A binder for this site on [ribosomal protein bS18]-alanine N-acetyltransferase from Pseudomonadota faces a mixed chemical problem. The strands and loops of the surface present nonpolar side chains beside acidic and basic ones, so a partner must cover the former without leaving the latter buried and unpaired. Here an 86-residue minibinder is mutated in steps, each made on the template, the best design so far. All structures and effects on binding come from computation rather than measurement.

Target sequence: MSGVLMTDRYLSPMTESDLDEVAIIERAAYEFPWTRGNFEDSLRNGYYGLCMRHVTGTLIGYCVLMPVVDEMHLLNLCVAPPAQGAGAGLSMLREAARLAQTQGLEGLLLEVRPSNHRAIRLYEQFGFVTIGRRKNYYPARHHAREDALVMRFSFAGEAVNGAR

Starting binder: FKTFKEGEVAKYVRRKLKEYEKKYKKLKKEFDLEQTDLLLIDAKILYFIAENGNIKDQKEKDRLKALLLKLIKNIKSLLKYIEENQ

Structure prediction before any mutation:
């Protein structure tokens, strides 16, 4: 099962001891980053956090997942900028999907800025489809707002209605 | 992503449930697939908040969860109807 083995990288549960490193990468990666407190609150609320590290211990990515009724919501997914382009995002999405399936959930759900073309390309490559748009959802520069695209990946019928 | 001070969860859930029930009634007349799907997502999140938030009165918590499950079921049925007739 060569596509599943990560010989130079590994995934582990996010814990409070990861959060200083997570917060550093988060601030470097985003114009409007989550705070360390947002990650702390997520863990306290029982959400799932995952960290991906190189075997040397370097943090290369992380995500936060919230099981909501019958869908796993991907609240945050980040690959450290130096580690981008090597399949880490796709690997974390596969693990998120595996975790959701072991819990009997029906799929993954996320929101993303339309301007985040890299993330949208990743999500579409994985099999997400846009199902809606929330107006003025995200903060933007100069007191402006940006919409959110709402995207879904369904396990039982990925792309049964895939054009939507 | 939402966090709450103690004691505020039930008030928020009651307010949003009323809002979402209104939206559902409107959507029953309009058959808007996207807005119905978005409302379903919102209702599920509200149910999660009611289930996992700190609502001290267990009877009130159970009441709000039951109302939300009924709303979720109703929205799912509407969504299925719209999908089958488009």
């Amino acid at each position: 099962m060569s596509g599943v083995l990560m010989t130079d990288r590994y995934l582990s549960p996010m814990t409070e001891s990861d959060l200083d490193e997570v917060a550093i990468i988060e601030r470097a990666a985003y114009e409007f980053p989550w705070t360390r407190g947002n990650f702390e609150d997520s863990l306290r609320n029982g959400y799932y956090g995952l960290c991906m590290r190189h075997v040397t211990g370097t943090l290369i990515g992380y995500c936060v997942l919230m099981p909501v009724v019958d869908e796993m919501h991907l609240l945050n997914l980040c690959v450290a900028p130096p580690a981008q382009g090597a399949g880490a995002g796709l690997s974390m999405l596969r693990e998120a999907a595996r975790l959701a399936q072991t819990q009997g959930l029906e799929g993954l759900l996320l929101e993303v800025r339309p301007s985040n073309h890299r993330a949208i390309r990743l999500y579409e490559q994985f099999g997400f489809v846009t199902i809606g748009r929330r107006k003025n959802y995200y903060p933007a520069r100069h007191h402006a707002r940006e919409d959110a695209l709402v995207m879904r990946f369904s396990f039982a019928g990925e792309a049964v209605n895939g054009a939507r | 992503f939402k966090t709450f001070k103690e004691g505020e969860v039930a008030k928020y859930v009651r307010r949003k449930l009323k809002e979402y029930e209104k939206k559902y009634k409107k959507l029953k007349k309009e058959f808007d697939l996207e807005q119905t799907d978005l409302l379903l997502i919102d209702a599920k999140i509200l149910y999660f908040i009611a289930e996992n938030g700190n609502i001290k009165d267990q009877k009130e918590k159970d009441r709000l969860k039951a109302l939300l499950l009924k709303l979720i079921k109703n929205i799912k049925s509407l969504l299925k109807y719209i999908e089958e007739n488009q």

The starting binder engages mainly through helix 2, with further contacts from its N-terminal loop. Mutations always refer to the binder.

The predicted outcome of the first step, p.Ile45Leu + p.Lys76Asp, is a large loss of binding. In the template, Ile45 of helix 2 rests against target His73, and Lys76 of helix 3 grazes target Asp70. The variant cannot be placed reliably on the target. Altered branching or repulsion between aspartates could be responsible, but the two are not separated.

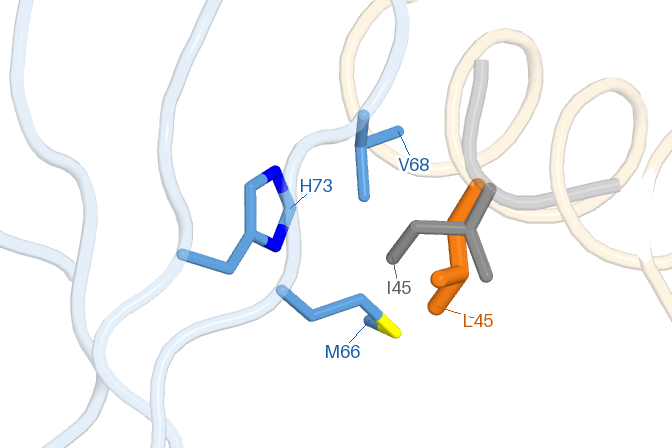
The p.Ile45Leu mutation, with the old side chain in gray, the new one in orange, and target Met66, Val68 and His73 in blue. These views use one predicted model apiece and draw its polar contacts as dashes; the text goes by what most predictions agree on, which may be fewer bonds.

Under p.Ile45Phe, computed affinity goes down. The ring lies against target Met66 and Val68 instead of His73, and binder Thr3 loses its contact with target Asp41. Side-chain shape probably matters here beyond hydrophobicity, and Ile45 stays.

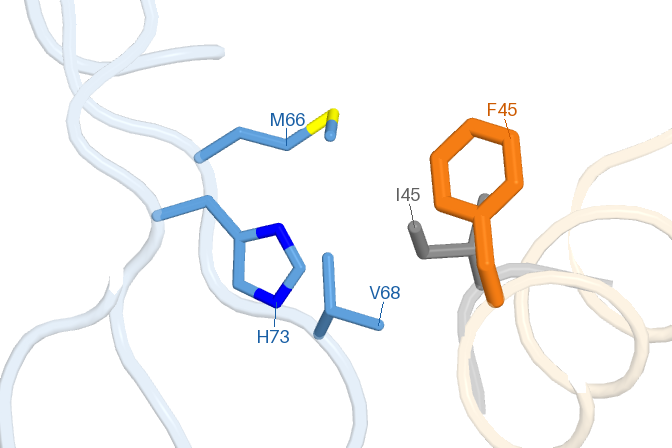
The p.Ile45Phe mutation with target Met66, Val68 and His73.

The modelled affinity of p.Asp42Gln + p.Gln86Leu is much lower than the template's. Binder Asp42, in helix 2, forms a salt bridge with target Arg134, whereas the terminal Gln86 has no lasting contact. No dependable complex emerges for the variant, and loss of the charge pair is the likelier, though unproven, cause.

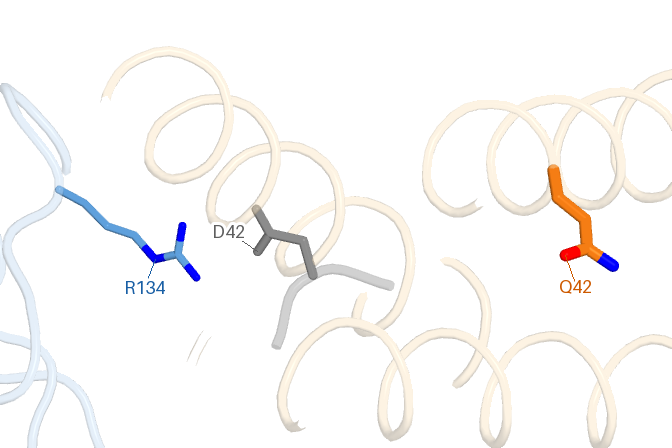
The p.Asp42Gln mutation, overlaid on the template's pose, with target Arg134.

When p.Leu38Tyr + p.Lys44His is applied, binding is expected to weaken sharply. On helix 2, Leu38 meets target Val150, while Lys44 lies along target Val69 and pairs with Asp70. The variant has no well-defined binding mode. Tyrosine may be too bulky, and a shorter, mostly neutral histidine is a poor partner for a carboxylate.

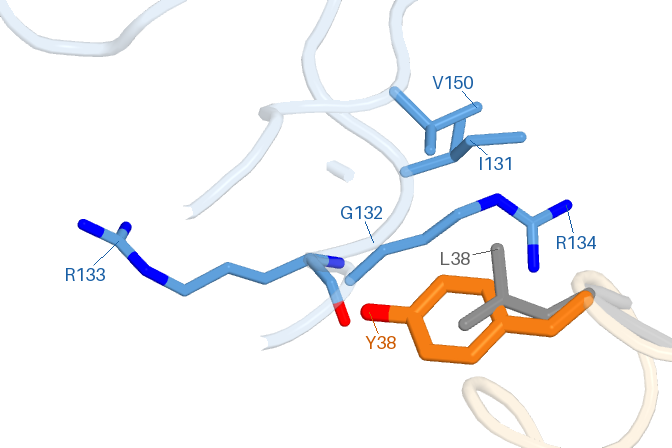
The p.Leu38Tyr mutation, overlaid on the template's pose, with target Gly132, Arg134 and Val150.

The next step assesses p.Thr3Asn + p.Asp37Asn, whose predicted binding is stronger than the template's. In the binder's loop, Asn3 only brushes target Asp41, against which threonine packs. In helix 2, residue 37 exchanges a salt bridge with target Arg152 for packing against Ile131. A neutral amide may be cheaper to bury beside that nonpolar residue, although neither mutation is tested alone. Both enter the template.

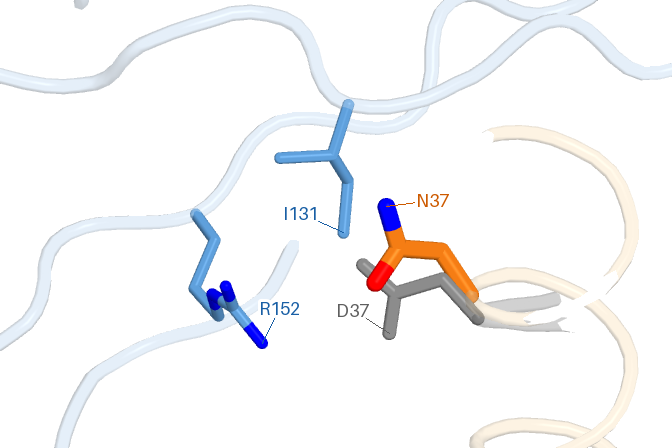
The p.Asp37Asn mutation with target Ile131 and Arg152.

The computed outcome of p.Leu38Ile is no real change in binding. Isoleucine covers target Gly132, Arg134 and Val150, just as leucine does in the updated template, suggesting that either aliphatic isomer fits. Binder Glu34 loses its hydrogen bond to the backbone of target Arg133, and binder Lys44 its salt bridge to target Glu71, without evident net cost. The template keeps Leu38.

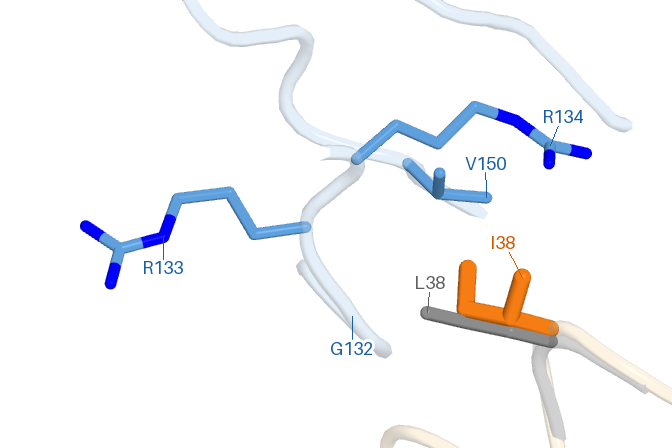
The p.Leu38Ile mutation with target Gly132, Arg133, Arg134 and Val150.

Under p.Leu38Gln, predicted affinity drops steeply. Leucine's packing against target Gly132, Arg134 and Val150 gives way to a complex too uncertain to interpret. Since isoleucine is tolerated, this patch probably needs a nonpolar group of moderate size and cannot repay an amide for the water it sheds.

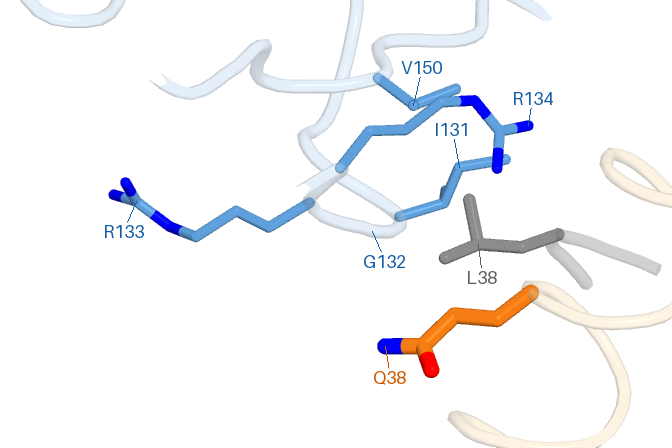
The p.Leu38Gln mutation with target Gly132, Arg134 and Val150.

For p.Lys44Arg, modelled affinity appears lower than the template's. Arginine retains lysine's contact with target Val69 and its salt bridges to Asp70 and Glu71, and adds packing against Glu71. Binder Lys76 also gains a salt bridge to target Glu106. These contacts do not explain the decline, and Lys44 stays.

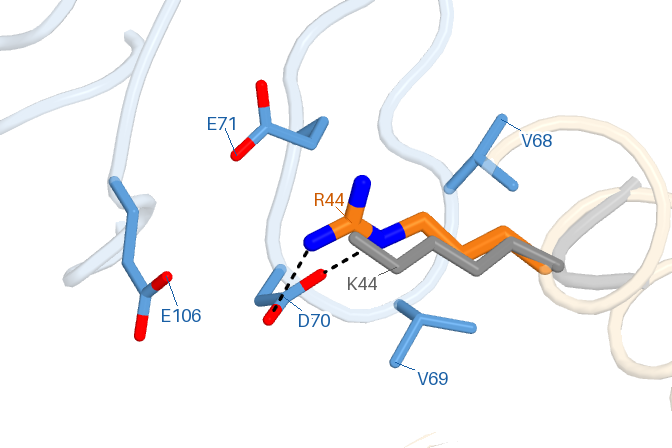
The p.Lys44Arg mutation with target Val69, Asp70, Glu71 and Glu106.

When p.Ile41Phe + p.Lys44Met is applied, binding is predicted to weaken greatly. The template's Ile41, in helix 2, sits against target Leu109, and its Lys44 pairs with target Asp70 and Glu71. The variant finds no convincing position on the target. The larger ring may crowd the interface, and methionine offers the two acids no countercharge.

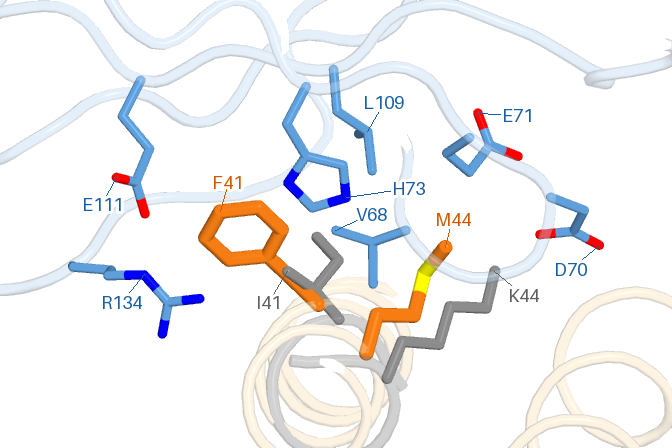
The p.Ile41Phe + p.Lys44Met mutations with target Asp70, Glu71, His73 and Leu109.

For p.Asn37Pro + p.Leu38Met, computed binding is far weaker than the template's. Binder Asn37 and Leu38 ordinarily cover target Ile131, Gly132, Arg134 and Val150, but no trustworthy contacts can be assigned to their replacements. Proline lacks a backbone amide hydrogen and may distort helix 2, so methionine cannot be judged separately.

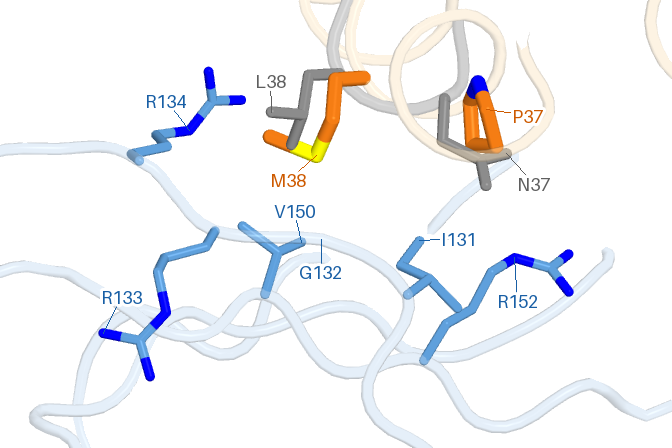
The p.Asn37Pro + p.Leu38Met mutations with target Ile131, Gly132, Arg134 and Val150.

The p.Asn3Gln + p.Lys44Met variant is expected to bind much less avidly than the template. Binder residue 3 skims target Asp41 both before and after. Met44 touches target Val69 and Glu71 but forms neither of lysine's salt bridges, which points to the missing charge without excluding an effect of Gln3.

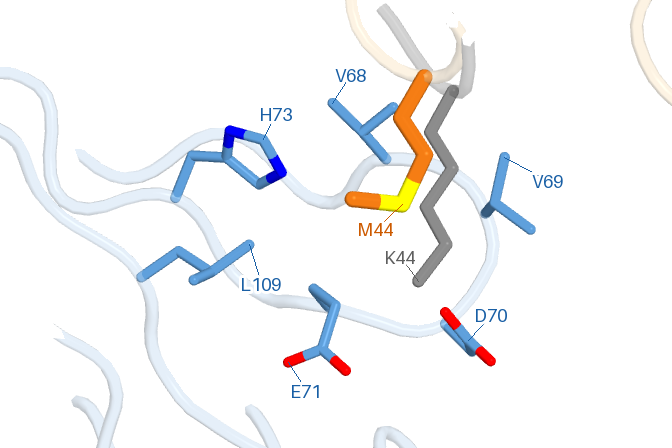
The p.Lys44Met mutation with target Val69, Asp70 and Glu71.

The predicted outcome of p.Glu34Tyr + p.Tyr47Val is a large loss of binding. In the template's helix 2, Glu34 lies over target Gly132 and hydrogen-bonds to the Arg133 backbone, while binder Tyr47 leans on target Val69. The variant's placement is unresolved. It may suffer from losing the carboxylate as a hydrogen-bond acceptor, from valine's short reach, or from both.

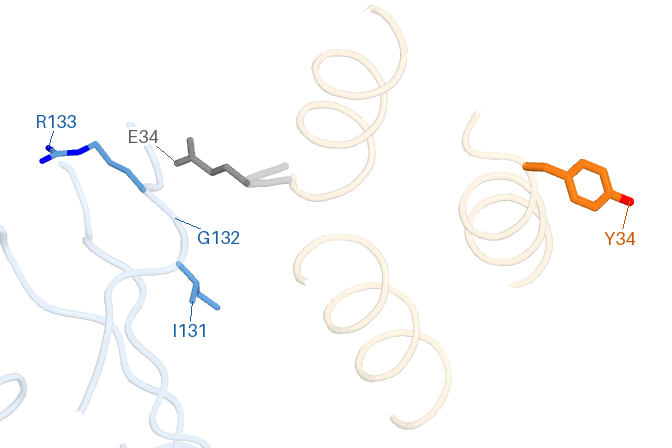
The p.Glu34Tyr mutation, overlaid on the template's pose, with target Ile131, Gly132 and Arg133.

Under p.Phe1His + p.Ile41Gln, computed affinity falls markedly. The binder's N-terminal Phe1 lightly touches target Asn45, Tyr47 and Leu75, whereas His1 settles against target Trp34. Gln41 still meets target Leu109, and binder Leu38 gains a backbone hydrogen bond to target Arg134. Placing a polar amide against leucine is a plausible penalty, though histidine may contribute.

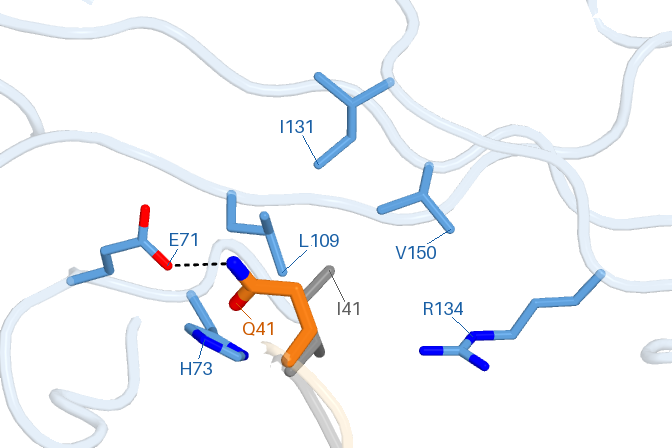
The p.Ile41Gln mutation with target His73, Leu109 and Val150.

The modelled affinity of p.Phe1Ile + p.Leu38Tyr is far below the template's. The mutations replace a lightly engaged ring in the loop and the leucine that covers target Gly132, Arg134 and Val150, and no reliable complex results. Both variants containing Tyr38 fare badly, consistent with crowding, although each carries a second mutation.

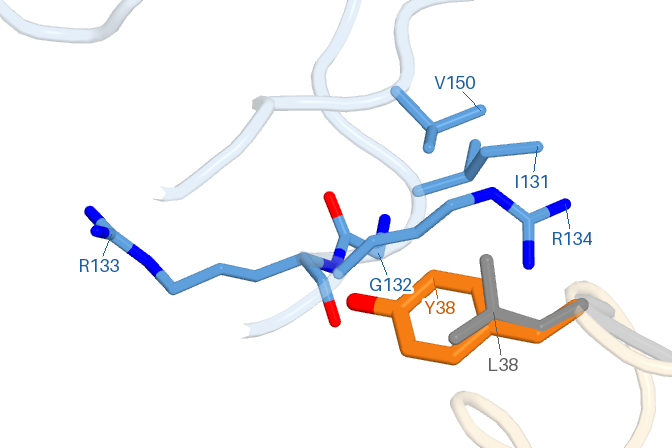
The p.Leu38Tyr mutation, superposed on the template's pose, with target Ile131 to Arg134 and Val150.

When p.Gln35Glu is applied, binding is expected to strengthen. Neither glutamine nor glutamate at this helix 2 position makes a persistent target contact, so the contacts leave the gain unexplained. Longer-range attraction to the target's arginines or stabilization of the helix is conceivable. The mutation is kept.

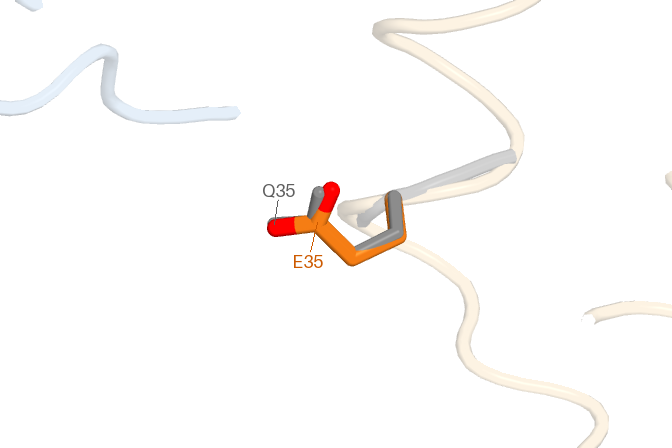
The p.Gln35Glu mutation, with no target residue near enough to be drawn.

The best design overall carries p.Thr3Asn + p.Gln35Glu + p.Asp37Asn. It is predicted to bind far better than the starting binder, and its interface is modelled with confidence.

Final binder: FKNFKEGEVAKYVRRKLKEYEKKYKKLKKEFDLEETNLLLIDAKILYFIAENGNIKDQKEKDRLKALLLKLIKNIKSLLKYIEENQ

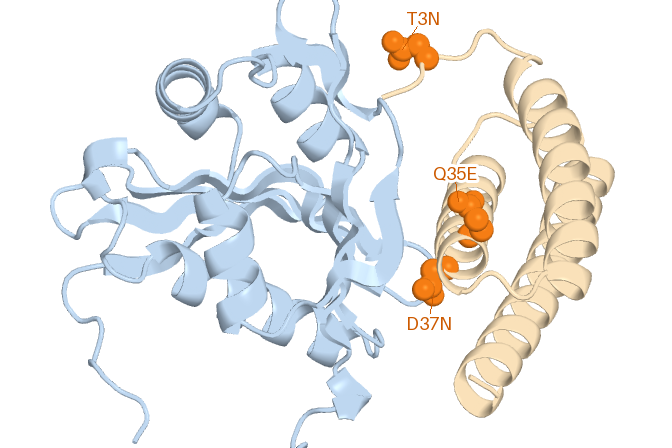
The final complex, with the target in pale blue, the binder in pale orange, and the side chains that differ from the start as orange spheres.

The predictions favor a helix with a closely fitted nonpolar face: leucine or isoleucine at 38 against target Gly132, Arg134 and Val150, Ile41 against target Leu109, and Ile45 against target His73. Aromatic residues extend this face in the final model, though none is tested alone. Binder Tyr47 meets target Val69, binder Phe48 meets target Tyr47, Met66 and Val68, and binder Phe1 meets target Trp34, Asn38 and Leu75.

Around that face, the favored binder pairs Asp42 with target Arg134, Lys44 with target Asp70 and Glu71, and Lys76 with target Asp70. Its Glu34 and neutral Asn37 hydrogen-bond to the target backbone at Arg133 and Ile131 respectively, and glutamate is preferred to glutamine at 35. The predictions most directly disfavor glutamine at 38, phenylalanine at 45 and arginine at 44. Less certainly, the paired mutations argue against removing the charges at 42 and 44, placing rings at 38 or 41, making 41 polar, or putting proline in helix 2.